Researcher: The target is a Rap1a immunity protein domain-containing protein from Hyphomicrobiales: MKTPVLSATSSLAAVLLLSCFGNLALAEEPTFAKLQGMCRNEADPLQYGYCIGFVEAIALRIAHENKNCTFLQDFIDSTNGNLAFPDLIGDLDPKEYSKDAFGAVEKFFYSKGCS

The starting binder is an antibody Fv: VH: EVQLVESGGGLVQPGGSLRLSCAASGFFLFFFNINWVRQAPGKGLEWVGEIGTLLAGGTTHYAESVKGRFTISRDDSKNSLYLQMNSLKTEDTAVYYCARIVYELGSSGGGRSKEDPWGQGTTVTVSS VL: DIVMTQTPLSLSVTPGQPASISCKSSQSLKRKSGGTGFNWVLQKPGQSPQRLIYEVSNRDSGVPDRFSGSGSGTDFTLKISRVEAEDVGVYYCMQLAKGITFGQGTKLEIK

The predicted pose of the binder on its target:
Amino acid sequence: MKTPVLSATSSLAAVLLLSCFGNLALAEEPTFAKLQGMCRNEADPLQYGYCIGFVEAIALRIAHENKNCTFLQDFIDSTNGNLAFPDLIGDLDPKEYSKDAFGAVEKFFYSKGCS
Amino acid sequence: EVQLVESGGGLVQPGGSLRLSCAASGFFLFFFNINWVRQAPGKGLEWVGEIGTLLAGGTTHYAESVKGRFTISRDDSKNSLYLQMNSLKTEDTAVYYCARIVYELGSSGGGRSKEDPWGQGTTVTVSS
Amino acid sequence: DIVMTQTPLSLSVTPGQPASISCKSSQSLKRKSGGTGFNWVLQKPGQSPQRLIYEVSNRDSGVPDRFSGSGSGTDFTLKISRVEAEDVGVYYCMQLAKGITFGQGTKLEIK
């Protein structure tokens, strides 16, 4: 008599995946206005570091997808890694951008011919 | 409020070594390239070298006149960087500055530019 | 390496008179991303260097409007419309398009 092999691992994995997915959804991305505040706060290493990491990750993805984006060429070729992205992002008018930070930063780079 | 302060200058014989320090306050060095610039007595400014951020690979670059003799390092936990000078020559006699020199990519709103602080300088004299 | 050549190297000016300093680079200072890596730096007597003008023509905070920068590509000019006593010092052009290089400096004195 063969015992049915219903893997408890499979059932636990499904529950864990749903819980992890829900937890990932609770880790909210910032609004664009909040990201801008982080980009202006060079005295706080956690906020400023978040700004740099957030913006540069999007810039790298866009540059990888669009090899002809001359606006990002100095960033890609960087010989001094202190380009002024935090200042550029922090100075934008948030009314001209989506409320979510991802969409706003993408729109900024696309407006520079990187779409 | 952003400041850089150099220290460690002094008198040293040719062939000797000296280590300069640069301490930052009001900002976090981790995010910035920092430069060493020197000025020989009665002369102009000469770039010595730079150190990049850890995120950019921590890469150093040097002027040909010091390459192989000078080493720039950083300790971001102490918000400081260092210039190790070996095999010193009399022509290395100068005031040494550390400086944050920010690379602008055309601000969209006029008037918001990060400061480019320079330290007060520390004097190195290489003399027999 | 980019060479920066300043003229004149010394300038003696009667107070209230204009002054002009020229700087030429051996290569274009335009970046692919659209900026120009060119600053003016002033070193007043007994002081550390300080940025005066960034990206060709933008005055730093606290710099009087009698200072103006202009130029493009390889040719750049700093003008002082009316020189005052506090303007004495050494003016350096600086490129930051490919590494960092300074001009020789222009010493401004009052007659």
């Amino acid at each position: 008599m063969k015992t049915p092999v219903l893997s408890a691992t499979s059932s636990l994995a499904a529950v864990l995946l749903l819980s992890c997915f829900g937890n990932l959804a609770l880790a909210e991305e910032p609004t664009f206005a909040k990201l801008q505040g982080m980009c202006r706060n060079e005295a706080d290493p956690l906020q400023y570091g978040y700004c740099i990491g957030f913006v540069e990750a999007i810039a790298l993805r866009i540059a990888h997808e669009n090899k002809n984006c001359t606006f990002l060429q100095d960033f890609i070729d960087s010989t001094n890694g202190n380009l002024a992205f935090p200042d550029l992002i922090g100075d934008l008018d948030p009314k001209e951008y989506s409320k979510d930070a991802f969409g706003a930063v993408e729109k900024f780079f696309y407006s520079k011919g990187c779409s | 409020e952003v400041q850089l302060v150099e220290s460690g200058g002094g008198l040293v014989q040719p062939g000797g070594s000296l280590r300069l320090s640069c301490a930052a306050s009001g900002f976090f060095l981790f995010f910035f390239n920092i430069n060493w610039v020197r000025q020989a007595p009665g002369k102009g400014l000469e770039w010595v070298g730079e150190i990049g951020t850890l995120l950019a690979g921590g890469t150093t670059h040097y002027a040909e006149s010091v390459k192989g003799r000078f080493t720039i390092s950083r300790d971001d936990s102490k918000n400081s960087l260092y210039l190790q000078m070996n095999s010193l020559k009399t022509e290395d006699t100068a005031v040494y500055y550390c400086a944050r020199i920010v690379y602008e990519l055309g601000s969209s709103g006029g008037g918001r530019s990060k400061e480019d602080p320079w330290g007060q300088g520390t004097t190195v004299t290489v003399s027999s | 390496d980019i060479v920066m050549t300043q003229t004149p190297l010394s300038l003696s000016v009667t107070p209230g008179q204009p002054a002009s300093i020229s700087c030429k680079s051996s290569q274009s200072l335009k970046r692919k991303s659209g900026g120009t890596g060119f600053n003016w730096v002033l070193q007043k007597p007994g002081q550390s260097p300080q940025r005066l003008i960034y990206e060709v023509s933008n005055r730093d905070s606290g710099v009087p409007d009698r200072f103006s920068g202009s130029g493009s590509g390889t040719d750049f000019t700093l003008k002082i419309s009316r020189v005052e006593a506090e303007d004495v010092g050494v003016y350096y052009c600086m490129q930051l398009a490919k590494g960092i290089t300074f001009g020789q400096g222009t010493k401004l004195e009052i007659k």

How does it sit?

Modeller: VH F27, F28, F31 and F32 cover a patch formed by target E42, P45, Y48, G49 and I52. In CDR-H3, VH R100 and K114 form salt bridges with target E42 and D87, respectively. In CDR-L1, VL S33 hydrogen-bonds to target D74. Numbering is sequential along each chain. All structures are computed, and each outcome comes from comparing predicted interfaces, not from measurement.

Researcher: Would VH L105Q and R112Y with VL F38L be expected to raise or lower binding?

Modeller: Neither; predicted binding is about the same, so the start remains the running best. VH Q105 loses most of leucine's packing against target F85 and L88. VH Y112 removes a positive charge beside target R40 and adds a backbone hydrogen bond to target D91. The loss and gain may cancel. VL 38 makes no lasting contact either way.

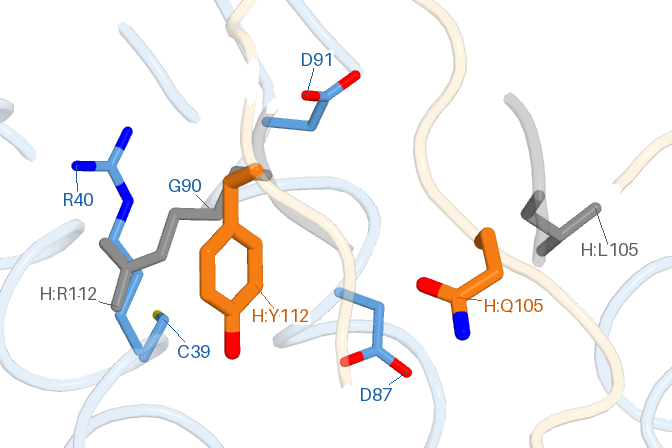
VH R112Y and L105Q near target R40, G90 and D91, with the old binder overlaid on the new pose, old side chains gray, new ones orange and target residues blue. The close-ups each come from a single predicted structure, whose polar contacts are dashed; only those that persist from model to model count as bonds in the text.

Researcher: Do VH Y103D and S107G with VL S33T make the association less stable?

Modeller: Yes, it is predicted to be less stable. No reliable pose emerges, so the new contacts are unknown. The swaps alter VH Y103, which lies against target N82 and L83, and the VL serine that bonds to target D74, but the cause stays open.

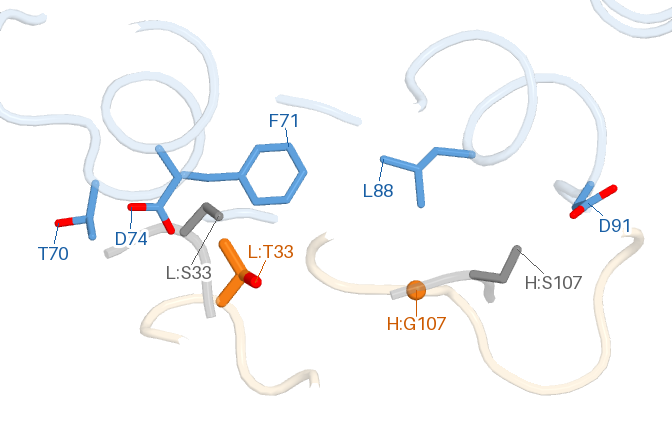
VL S33T and VH S107G with target F71, D74, L88 and D91.

Researcher: VH N33D and G109R with VL R31N would impair recognition. True?

Modeller: True, in the prediction. VH D33 loses asparagine's hydrogen bond to the target N80 backbone, plausibly because aspartate's side chain cannot donate one. VH R109 finds no steady partner, and VL N31 keeps the contact with target D74.

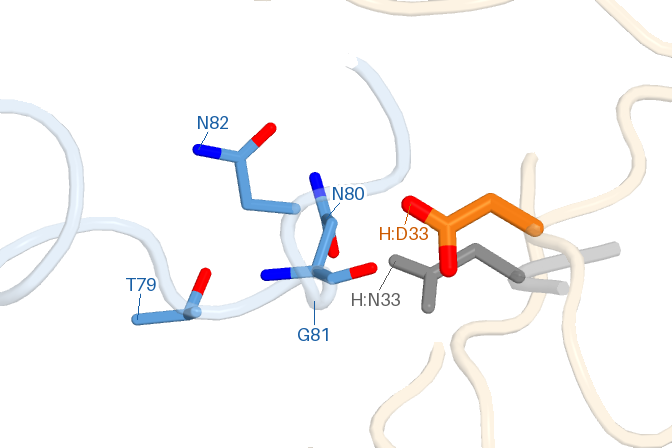
VH N33D beside target T79, N80, G81 and N82.

Researcher: Would VH Y103M and K114R with VL K32S raise or lower binding?

Modeller: Lower it, according to the prediction. Yet VH R114 adds a salt bridge to target E42, VH M103 bonds backbone to backbone with target N82, and VL S32 trades contact with target Q73 for a hydrogen bond to D74. These contacts do not explain the decline.

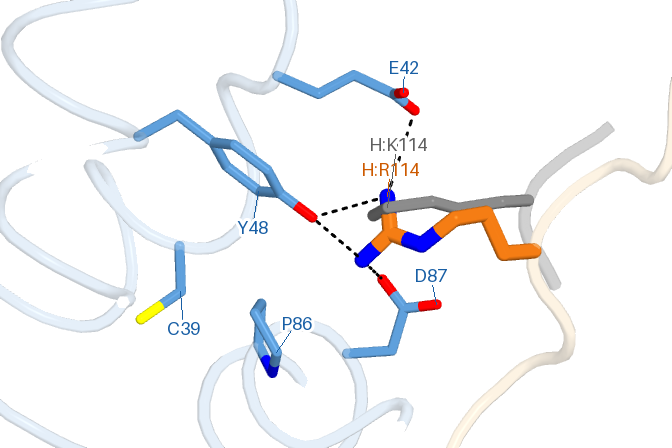
VH K114R among target E42, Y48 and D87.

Researcher: Do VH L105D, S107N and S108L destabilize the complex?

Modeller: Yes, modelled stability falls. VH L108 settles against target F71, F75 and L88, and the loop backbone bonds to target K112. However, VH D105 only grazes target F75 and L88, where leucine rests against F85 and L88. Placing a charge beside this hydrophobic surface may outweigh the gains.

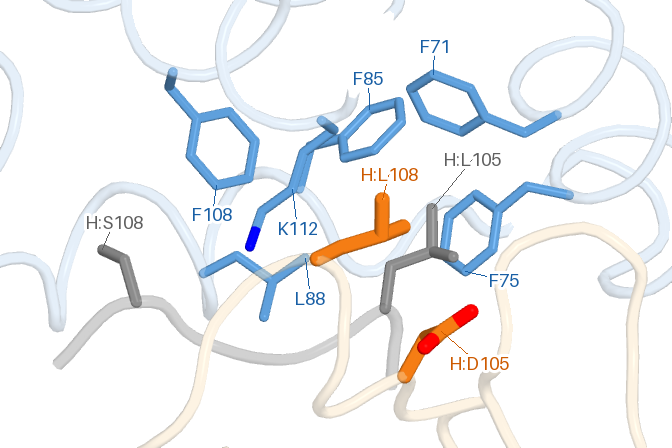
VH S108L and L105D near target F71, F75, F85 and L88, with the old binder overlaid on the new pose.

Researcher: VH F28H and Y103M with VL R31F would impair recognition. True?

Modeller: Not true; predicted recognition holds steady, and the swaps are not kept. VH H28 still meets target P45, and VL F31 still meets target D74. Packing loosens at VH 103 and 105, perhaps offset by a new backbone hydrogen bond from VH G106 to target K112.

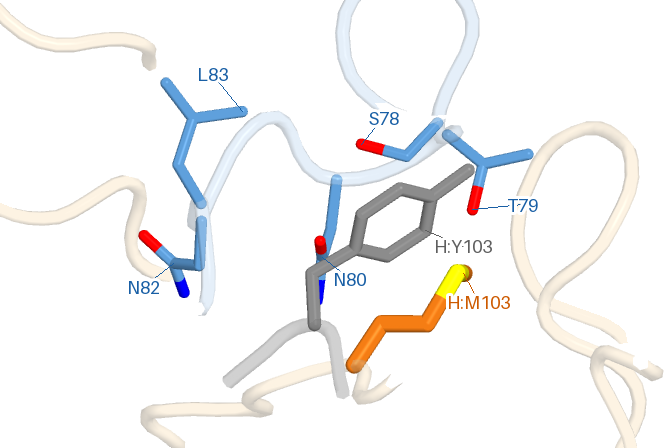
VH Y103M near target S78, N80, N82 and L83.

Researcher: Should VH G106D and R112K with VL S33N raise or lower binding?

Modeller: Lower binding is expected. VL N33 lies against target F71 and F75 but lacks serine's hydrogen bonds to target D74, a possible cause. VH K112 loses contact with target R40 and only brushes D91, while VH D106 has no regular partner.

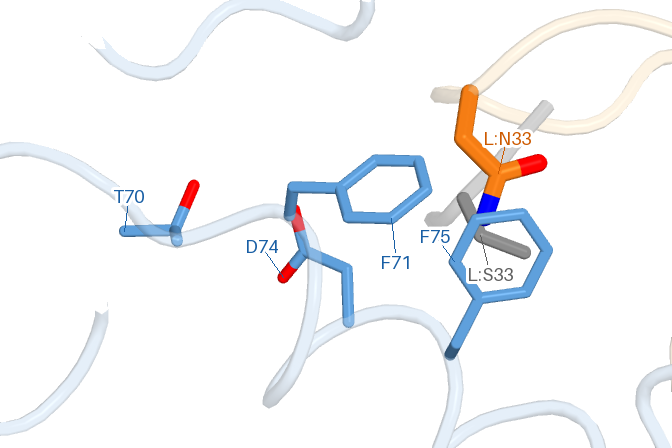
VL S33N beside target F71, D74 and F75.

Researcher: Do VH L55R, E104I and K114R make the association less stable?

Modeller: No, it is predicted to become more stable, and this is now the running best. VH R55 reaches target I52 and forms a salt bridge with E56, where leucine has no steady contact. VH I104 removes a negative charge near target D87, and VH R114 pairs with both target E42 and D87. Each plausibly suits this acidic surface, though K114R also appears in a losing round and no swap is isolated.

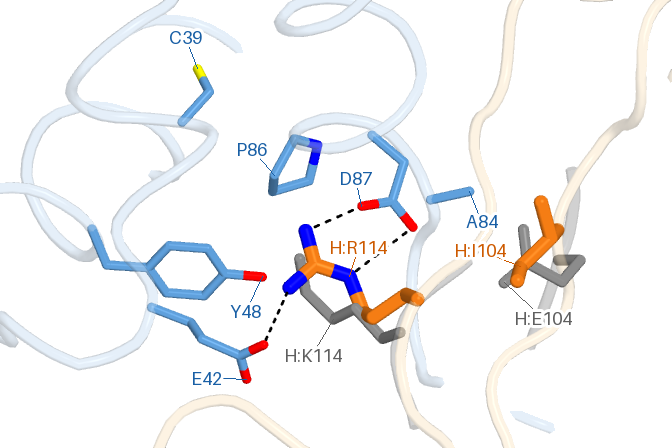
VH K114R and E104I with target E42, Y48 and D87.

Researcher: VH R55Y and Y103T with VL R31H would impair recognition. True?

Modeller: True, and the predicted loss is large. VH Y55 keeps contact with target I52 but gives up the E56 salt bridge. VL H31 replaces a salt bridge to target D74 with a hydrogen bond. VH T103 gains backbone bonds to target N82 and A84, apparently too little to replace the charge pairs.

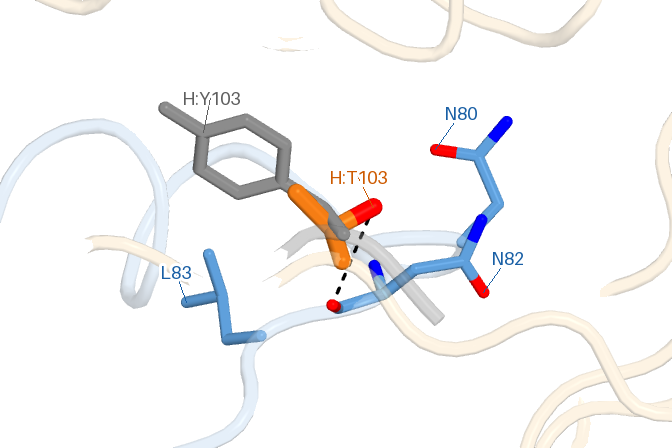
VH Y103T beside target N80, N82 and L83.

Researcher: Relative to the running best, would VH F28Y and R112Y with VL K32R raise or lower binding?

Modeller: Neither; computed binding is about level, so the running best stands. VH Y28 stays on target P45. VH Y112 exchanges a salt bridge to target D91 for packing against R40 and G90, possibly an even trade. VL R32 preserves lysine's salt bridge to target D77.

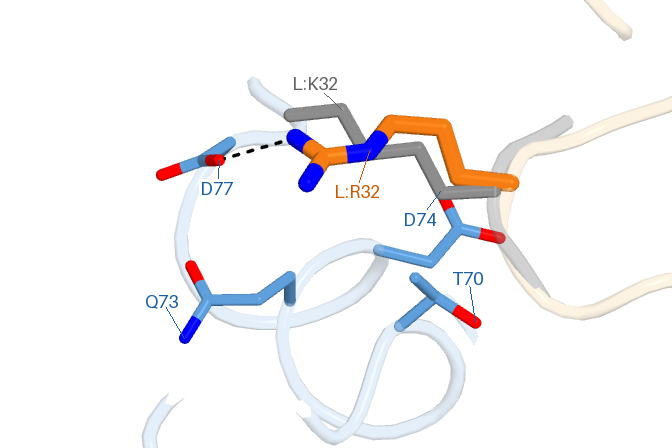
VL K32R with target T70, Q73, D74 and D77.

Researcher: Do VH F32Q and E50Q with VL S33I destabilize the complex?

Modeller: Yes, predicted stability drops, and the pose shifts. VH Q32 loses most of the ring's contact with target Y48. VL I33 touches more of the target but loses the hydrogen bonds to its D74. Either loss could outweigh the new hydrogen bond from VH Q50 to target N80.

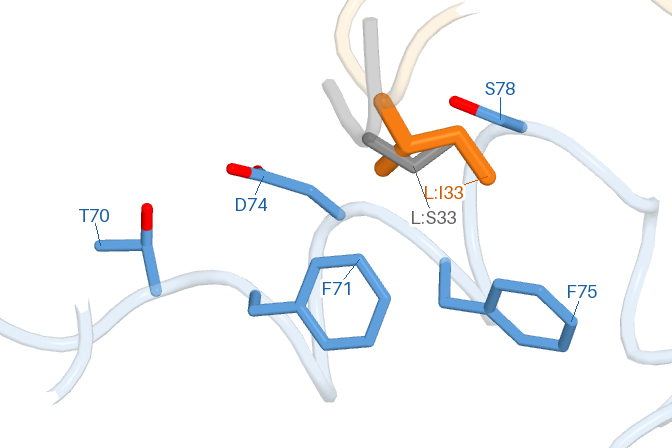
VL S33I among target F71, D74, F75 and S78.

Researcher: VH F28Y and Y103G with VL G37L would impair recognition. True?

Modeller: Not true; modelled recognition improves, and these swaps carry forward. In a shifted pose, VL L37 reaches target L83, adding hydrophobic contact that glycine lacks. VH G103 replaces a loosely engaged tyrosine and bonds backbone to backbone with target N82, while VH Y28 covers target A43 as well as P45. Removing the bulky side chain may help the loops settle, but the swaps share the credit.

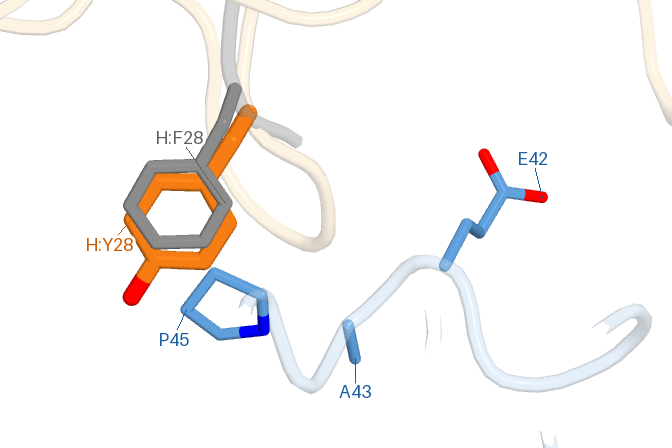
VH F28Y beside target E42, A43 and P45.

Researcher: Would VH R112Y with VL R31L and K32R raise or lower binding?

Modeller: Raise it, by the prediction, making this the running best. VH Y112 lies against target R40, G90 and D91 without arginine's like charge, and VH S107, G109 and G110 gain hydrogen bonds to target D91. VL L31 stays on target D74, and VL R32 keeps the target D77 bridge while adding contact with Q73. R112Y and K32R also occur in a neutral round, so the benefit may depend on R31L or the altered background.

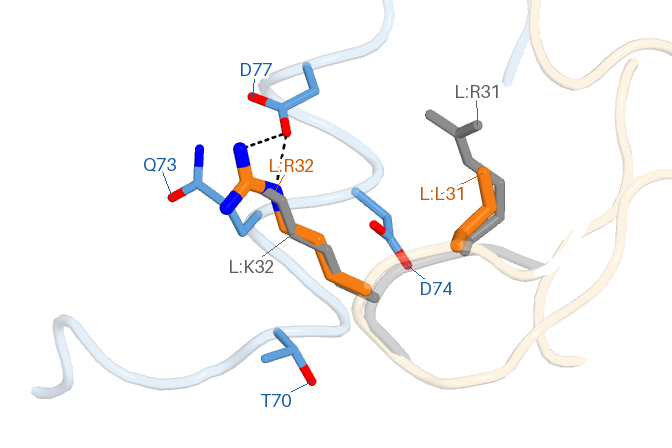
VL K32R and R31L with target T70, Q73, D74 and D77.

Researcher: Do VH F27I, L105Y and R114H make the association less stable?

Modeller: Yes, it is expected to weaken. VH H114 hydrogen-bonds to target D87 but loses arginine's salt bridges to E42 and D87, a plausible cost of a shorter, mostly neutral side chain. VH I27 still touches target E42, and VH Y105 trades target L83 for F71.

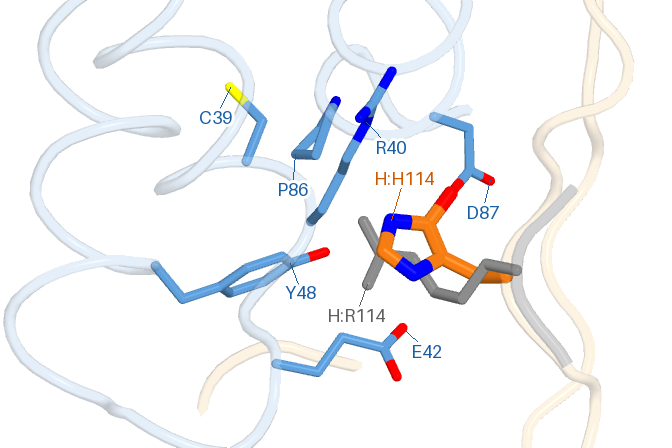
VH R114H among target C39, E42, Y48 and D87.

Researcher: VH Y28P and R55S with VL L31W would impair recognition. True?

Modeller: True; predicted recognition falls sharply. VH S55 loses the salt bridge to target E56, and some CDR-H3 hydrogen bonds to target D91 disappear. VH P28 and VL W31 retain contact with target P45 and D74, respectively. Both large declines remove VH R55, which suggests it matters without isolating it.

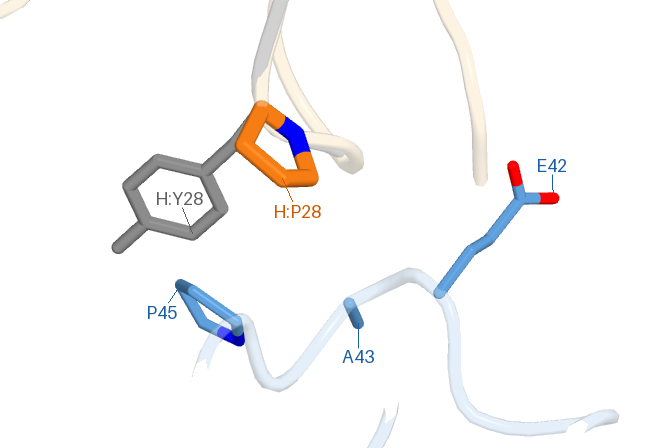
VH Y28P beside target E42, A43 and P45.

Researcher: Which design is best overall?

Modeller: The one carrying VH F28Y, L55R, Y103G, E104I, R112Y and K114R with VL R31L, K32R and G37L. Its interface is confidently modelled, and its predicted binding is far better than the start's: VH: EVQLVESGGGLVQPGGSLRLSCAASGFYLFFFNINWVRQAPGKGLEWVGEIGTLRAGGTTHYAESVKGRFTISRDDSKNSLYLQMNSLKTEDTAVYYCARIVGILGSSGGGYSREDPWGQGTTVTVSS VL: DIVMTQTPLSLSVTPGQPASISCKSSQSLKLRSGGTLFNWVLQKPGQSPQRLIYEVSNRDSGVPDRFSGSGSGTDFTLKISRVEAEDVGVYYCMQLAKGITFGQGTKLEIK

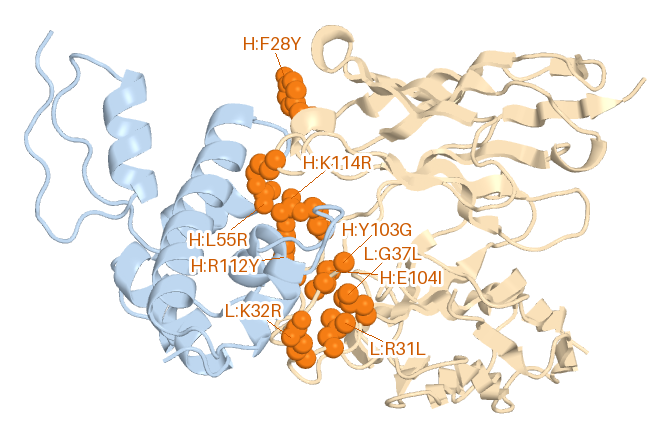
The whole final complex, with the target pale blue, the binder pale orange and side chains that differ from the start as orange spheres.

Researcher: What does this target want from a binder?

Modeller: The predictions favor positive side chains facing its acids: arginine at VH 55 for target E56, arginine at VH 114 for target E42 and D87, and arginine or lysine at VL 32 for target D77. They favor keeping CDR-H1 aromatic over target P45 and Y48, and serine at VL 33 for target D74. The best model also places leucines at VH 105 and VL 37 around target L83, glycine at VH 103 beside target N82, and tyrosine at VH 112 against target R40, with the neighboring loop backbone bonding to target D91.

Because swaps come in groups, each preference is an inference. On that basis, the predictions argue against removing the VH 55 or 114 charges, enlarging VL S33, or putting aspartate at VH 33 or 105.